The surface this binder covered was a largely helical face of an AcrR family transcriptional regulator from Actinoplanes, where nonpolar side chains lay among arginines. Structures and binding effects throughout were predicted by computer, and none was measured in an experiment.

The target sequence was: MVDEKTASRRVVSHDQVVRAGIDHFLTRSSLDMEALAAEMAVSRATLYRVAGSHDALLEDVLAVLTERMFAEARQARTRTGFDGVVEVSRHFGEQLRSPILGRFLRQEPEAAARILFTPAGGVHESAVAAQAEVFRETGVAAQWPAGTDTGRLAYLYVRMVGTFLYSEFFTGRRADFDELVPSLRALLEPAS

The starting minibinder, 64 residues long, was: DEKEEALEILRSLADDFFEKAKKTSDKDFKEFLIEQAKEVIELMADVAIMFEEDDDDDDDDDDD

Computed backbone of the complex, before any changes:
Amino acid sequence: MVDEKTASRRVVSHDQVVRAGIDHFLTRSSLDMEALAAEMAVSRATLYRVAGSHDALLEDVLAVLTERMFAEARQARTRTGFDGVVEVSRHFGEQLRSPILGRFLRQEPEAAARILFTPAGGVHESAVAAQAEVFRETGVAAQWPAGTDTGRLAYLYVRMVGTFLYSEFFTGRRADFDELVPSLRALLEPAS
Amino acid sequence: DEKEEALEILRSLADDFFEKAKKTSDKDFKEFLIEQAKEVIELMADVAIMFEEDDDDDDDDDDD
């Protein structure tokens, strides 16, 4: 039996929508649901049903992109100890200033802060967990006194770095990461 | 010292958000900037507490 109704219906997974959303975002610095639906050859109704909402999909897209950016920064690391920790952070900060992501941050600063930099956000929670791993893999955590709360330090570190880096996009004042490095050292070095 | 400088950087960030908020006419964006300044102040307090705990690790006596 030829089922033309099946041939005309598109079934897309959440993963497929997110992957297409990533390509769309990397081209436009934004997420346009009507254009994305057209690019995927699905109806808007189908897209929203799988994605949930514009903001939900944007959050999913940005979560994947920031995870990739952080993974790339971690893979590119060449130094150990505190120097290795800040090397990863500096690399991530440079990626935030890329033409595509930098444009998004300037055009949609409230959405960016809500999704990427707000402590209650899932992206922020994932970043804190990843930062704790950076502390371990660089050897910085091994230098700390017994009983040190690595999770708490990772939280404070991510908050300081994230707040400092994104402030540029809201205030217009250049955020030179090297100005923050002594403060990050003060946070992470053992008390004397 | 570096701890005092760290707290000053955070205070300066909060000031930057407040100053931008003063210059912003859009009500929603102004409120957003004020919220960010308050979040930075909370961060500054959390960092200050952490710095004090580092200094207090050698002090195990209760006050009389």

Residues numbered up to 64 belonged to the binder, and those above 100 to the target. The binder laid two helices across the site, the first meeting S183, F164 and T171, the second running from P109 past R159 and M160 to R152. Each mutant was compared with the baseline, the best design up to that point.

Against the target, V47D with I49Q made for a far worse predicted binder. V47 had rested on the target's M160, while I49 only grazed R152. The mutant could not be placed reliably on the target. Burying a charge beside methionine was a plausible cost, though the two mutations were not separated.

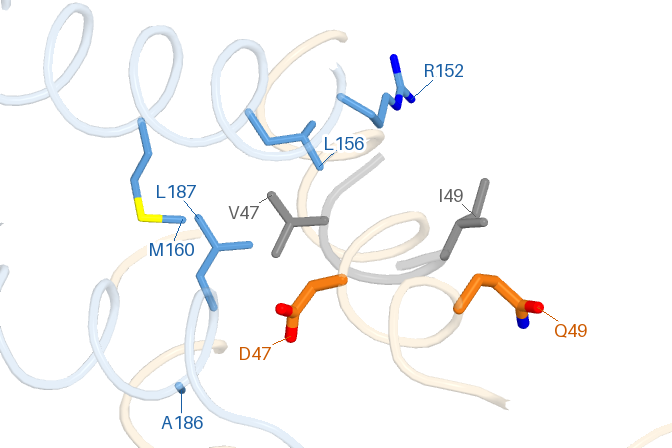
V47D and I49Q near the target's R152, L156 and M160, with old side chains in gray, new ones in orange and target residues in blue. Each close-up shows one of several predicted models, with close polar atoms joined by dashes; only those that persist from model to model count as bonds in the text.

For A6H with L43Y, the computation gave much weaker binding. A6 had sat against S183, and L43 against R159 and M160. No dependable bound arrangement emerged. Both replacements were bulkier rings, so crowding at either position could have been responsible.

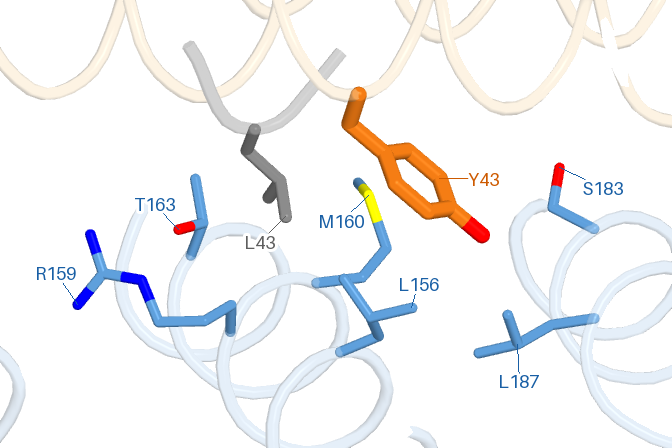
L43Y beside the target's L156, R159, M160 and T163.

Next came F51M, and the predicted outcome was a steep decline. The phenylalanine had lain against A186, and methionine reached both A186 and L187. Yet in the first helix, L13 lost F164, D16 stopped packing against R173, and K20 left T171. Perhaps the rigid ring had helped seat the whole binder in a way a flexible chain could not.

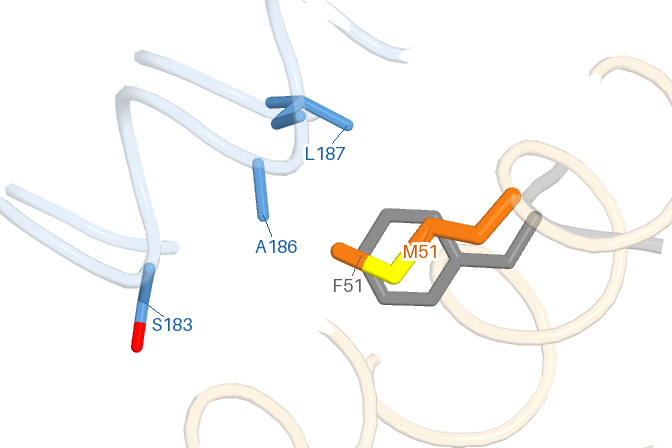
F51M with the target's S183, A186 and L187.

The K3Q and A6L mutant was predicted to bind worse. K3 had only brushed A186, and glutamine made no lasting contact. Leucine at position 6 kept S183, added a backbone hydrogen bond to it and reached M160. Other contacts appeared too, but L13 lost F164, M50 lost R152, and E39 lost its backbone hydrogen bond to R159. The larger side chain may have shifted the helices.

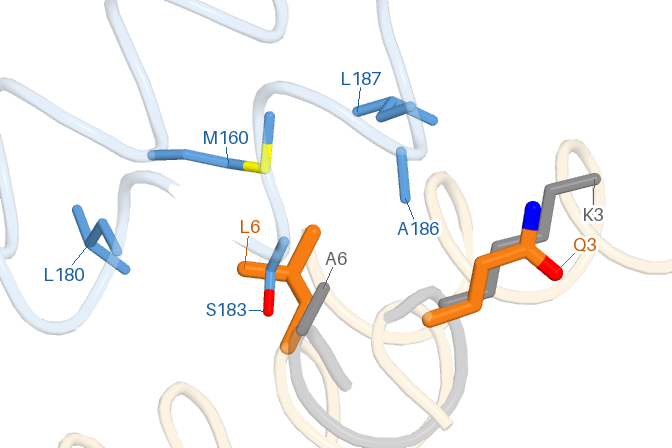
A6L and K3Q near the target's M160, L180, S183 and A186.

With K20Y and L43M, the modelled grip was far looser than before. K20 had leaned on T171, and L43 on R159 and M160. The mutant had no trustworthy placement, leaving no way to tell whether the added ring or the loss of leucine's branched shape mattered more.

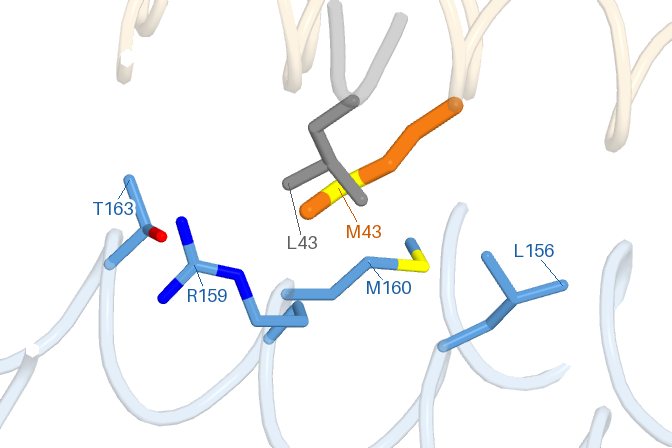
L43M among the target's L156, R159, M160 and T163.

With F32N, affinity was expected to decrease. The ring had spanned E110, A113 and F170, whereas asparagine touched only E110. This short polar side chain apparently covered too little of the patch.

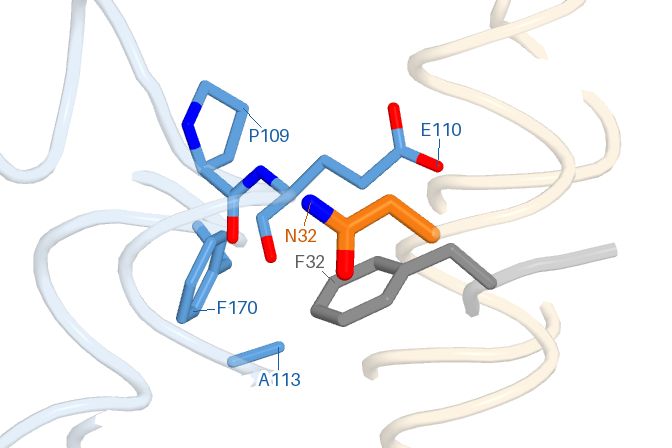
F32N facing the target's P109, E110, A113 and F170.

M50P made for a much poorer binder in the prediction. Methionine had spread over R152, L153, L156 and L187. Proline kept L187 and had a backbone hydrogen bond to R152, but gave up L153 and L156, while F51 swung from A186 toward W144 and T148. Proline lacks the amide hydrogen a helix needs, so distortion probably compounded the lost packing.

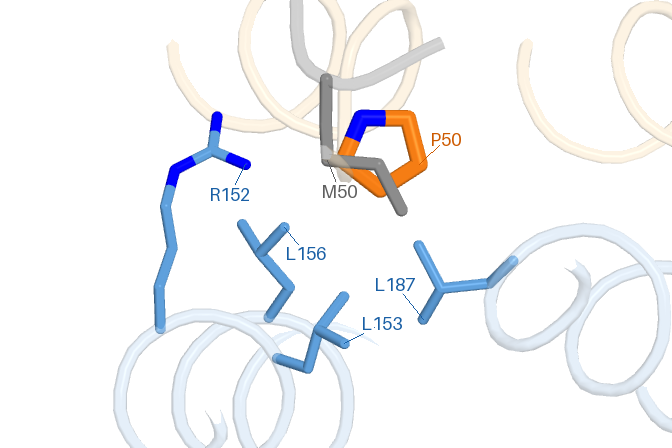
M50P with the target's R152, L153, L156 and L187.

The computed result for D54Y was tighter binding. Aspartate, at the end of the second helix, had hardly reached A191. Tyrosine lay against L187 and P190 and formed a hydrogen bond to the backbone of L187. A ring with a polar tip seemed well suited to this nonpolar edge, outweighing the loss of D16's packing against R173. D54Y was carried forward as the new baseline.

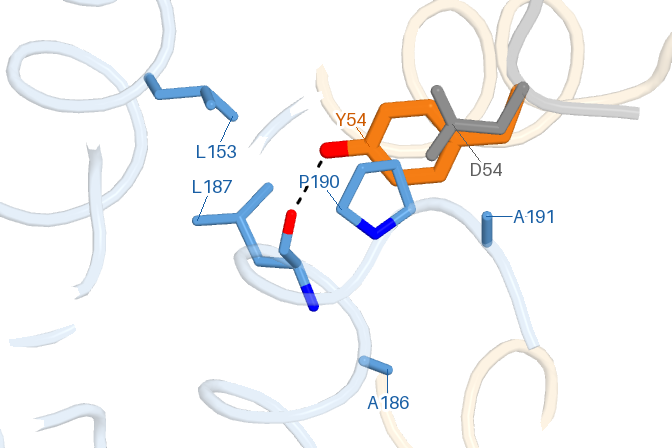
D54Y beside the target's L187, P190 and A191.

The mutation M50E followed, and predicted binding fell sharply. Like methionine, glutamate touched L153 and L156, and it replaced packing against R152 with a salt bridge. That ion pair presumably could not repay the cost of stripping water from a carboxylate beside leucines.

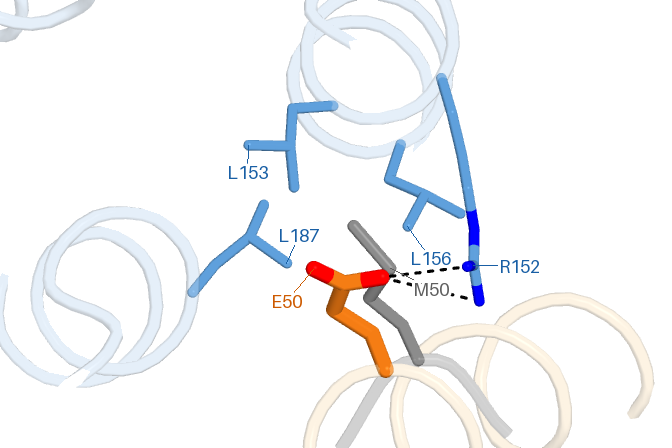
M50E among the target's R152, L153, L156 and L187.

The F51V mutant was expected to bind much less well. Valine scarcely reached A186, which phenylalanine had covered, and the salt bridge to R152 passed from E53 to D46. Taken with F51M, this suggested that nonpolar character was not enough here, and that the ring's size and shape mattered.

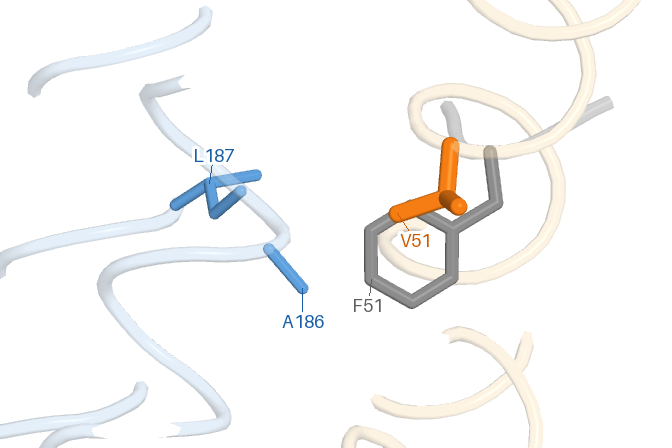
F51V opposite the target's A186 and L187.

With E2V and F32Y, the predicted hold on the target was far weaker. Valine settled against P182 and A186, which glutamate had only skimmed. Tyrosine kept phenylalanine's contacts with E110 and A113 but lost F170. These modest shifts did not explain so large a drop, and neither mutation was tested alone.

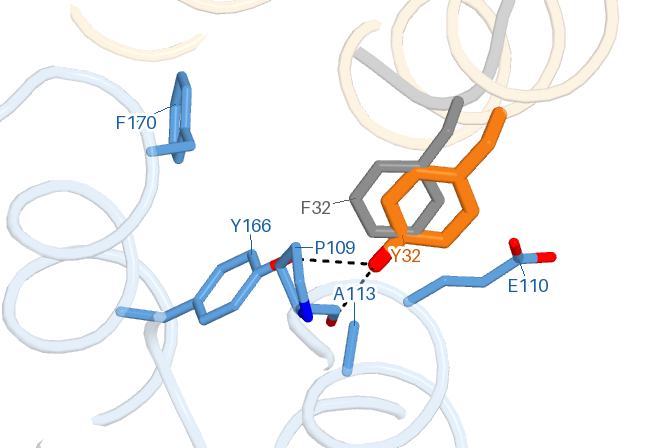
F32Y near the target's E110, A113, Y166 and F170.

Given A6L with K20H, affinity was expected to fall steeply. Leucine again added M160 and a backbone hydrogen bond to S183. Where K20 had touched F170 and T171, histidine kept only F170, hydrogen bonding to its backbone. I9 and L10 also gained contacts, so the result was not obvious from the interface. Still, both mutants carrying A6L had fared badly, hinting that position 6 had little room.

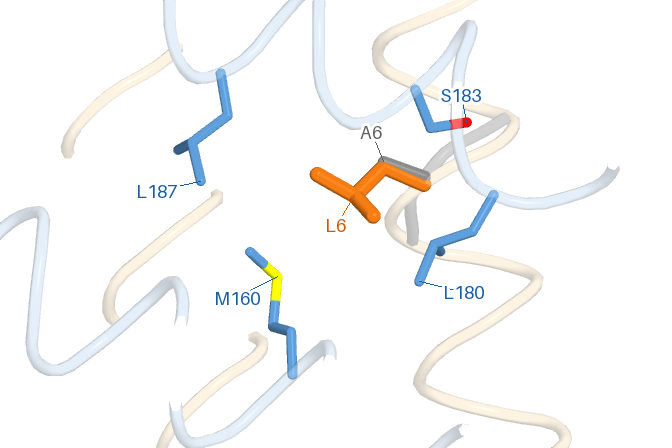
A6L with the target's M160, L180, S183 and L187.

V47K made for a far worse modelled binder. Valine's contact with M160 gave way to no convincing bound structure at all. This mutation stood alone and echoed the mutant containing V47D, suggesting that a charge of either sign was unwelcome against that methionine.

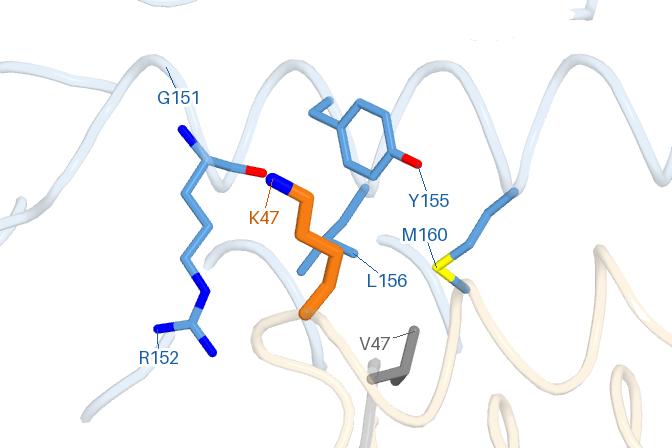
V47K laid onto the baseline's pose, near the target's R152, Y155, L156 and M160.

For F17Y with F32Q, the computation gave stronger binding. Position 17 kept S167 and T171 and traded F170 for F117. Position 32 kept A113 and exchanged E110 and F170 for R114. Elsewhere, S12 gained a hydrogen bond to R173, L13 met R173, and V40 met T163. Glutamine's greater reach may have served where asparagine's had not, and direct contact between position 32 and F170 was evidently dispensable. Neither mutation could be credited alone, and both joined D54Y in the baseline.

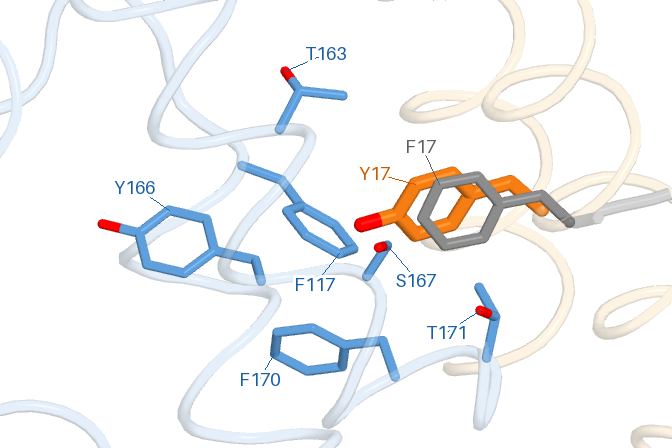
F17Y among the target's F117, T163, S167, F170 and T171.

Then came E2N with K20A, and the predicted outcome was essentially no change. E2 had touched P182 and K20 had touched T171, but their replacements made only glancing contacts. Y17 and L33 picked up F170, while L13 lost R173. Either the original contacts were worth little or the gains offset them. The baseline stood.

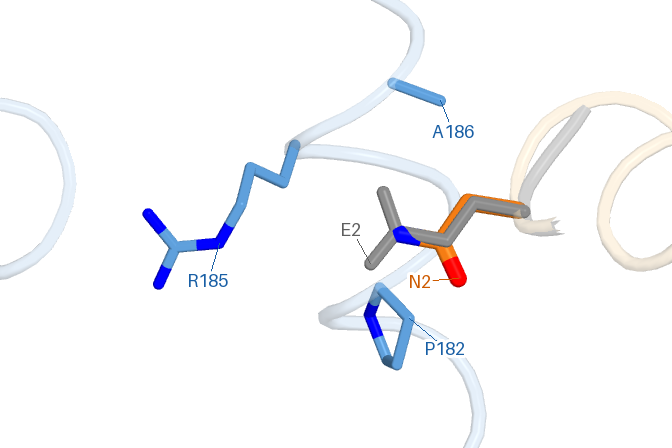
E2N near the target's P182, R185 and A186.

The E39Q mutant was predicted to bind about equally well. Glutamine lost the salt bridge to R159 but kept the backbone hydrogen bond, touched P119 and added a hydrogen bond to the backbone of F117. A neutral amide seemed able to make up for the ion pair, but the mutation was not kept.

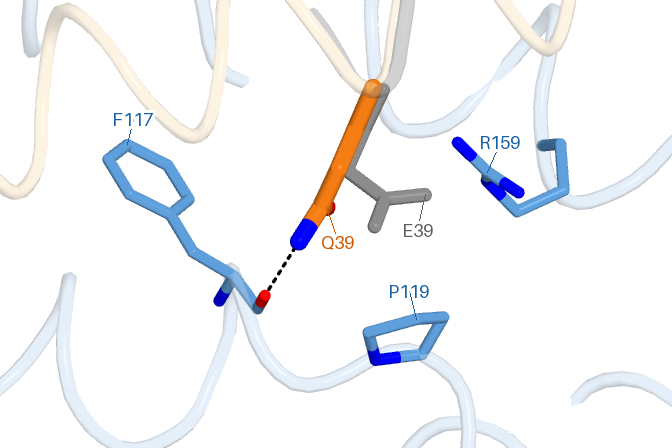
E39Q with the target's F117, P119 and R159.

With E2I and Q36E, the modelled grip was hardly tighter or looser than before. Isoleucine touched P182, as glutamate had. Position 36 stayed against F117 and gained a salt bridge to R159 and a hydrogen bond to T163. Y17 added hydrogen bonds to the target's backbone and D26 no longer sat near the like charge of E110, though L13 lost T163. The new polar bonds may only have replaced bonds to water, and the baseline was retained.

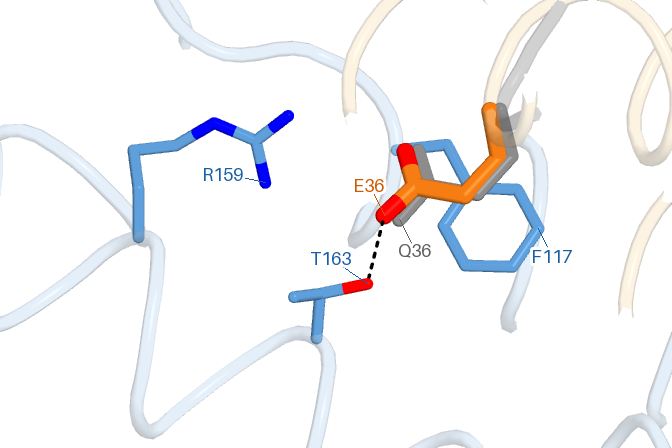
Q36E beside the target's F117, R159 and T163.

The best design overall therefore carried F17Y, F32Q and D54Y. It was predicted to bind far better than the start, with a confidently modelled interface.

Its sequence was: DEKEEALEILRSLADDYFEKAKKTSDKDFKEQLIEQAKEVIELMADVAIMFEEYDDDDDDDDDD

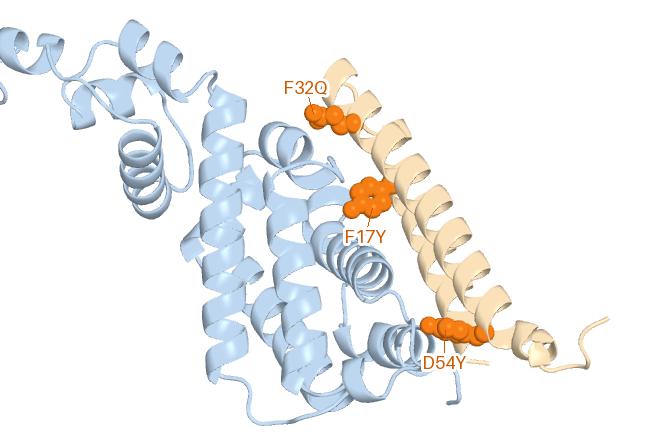
The final complex, with the target in pale blue, the binder in pale orange and the side chains that differ from the start as orange spheres.

What the predictions favored on this target was a nonpolar run along the binder's second helix: V47 against M160, M50 over L153 and L156, a phenylalanine at 51 on A186, and a tyrosine at 54 reaching L187 and P190. They also favored keeping L43 on R159 and M160 and a small A6 against S183, although those positions were changed only in pairs. Toward the other end, Y17 and Q32 did well together, around F117, A113 and R114. I9 and L13 covered F164, while D16, E39 and E53 paired with the target's arginines, though none of these was shown to be essential.

Positions 2, 36 and 39 appeared tolerant, as did alanine at 20, whereas rings at 20 turned up only in much poorer mutants. The predictions argued against charge at 47 or 50, proline at 50, giving up the ring at 51, and asparagine at 32. Added salt bridges brought no predicted gain in affinity, and the one improvement traceable to a single mutation came from laying an aromatic ring on a nonpolar edge of the site.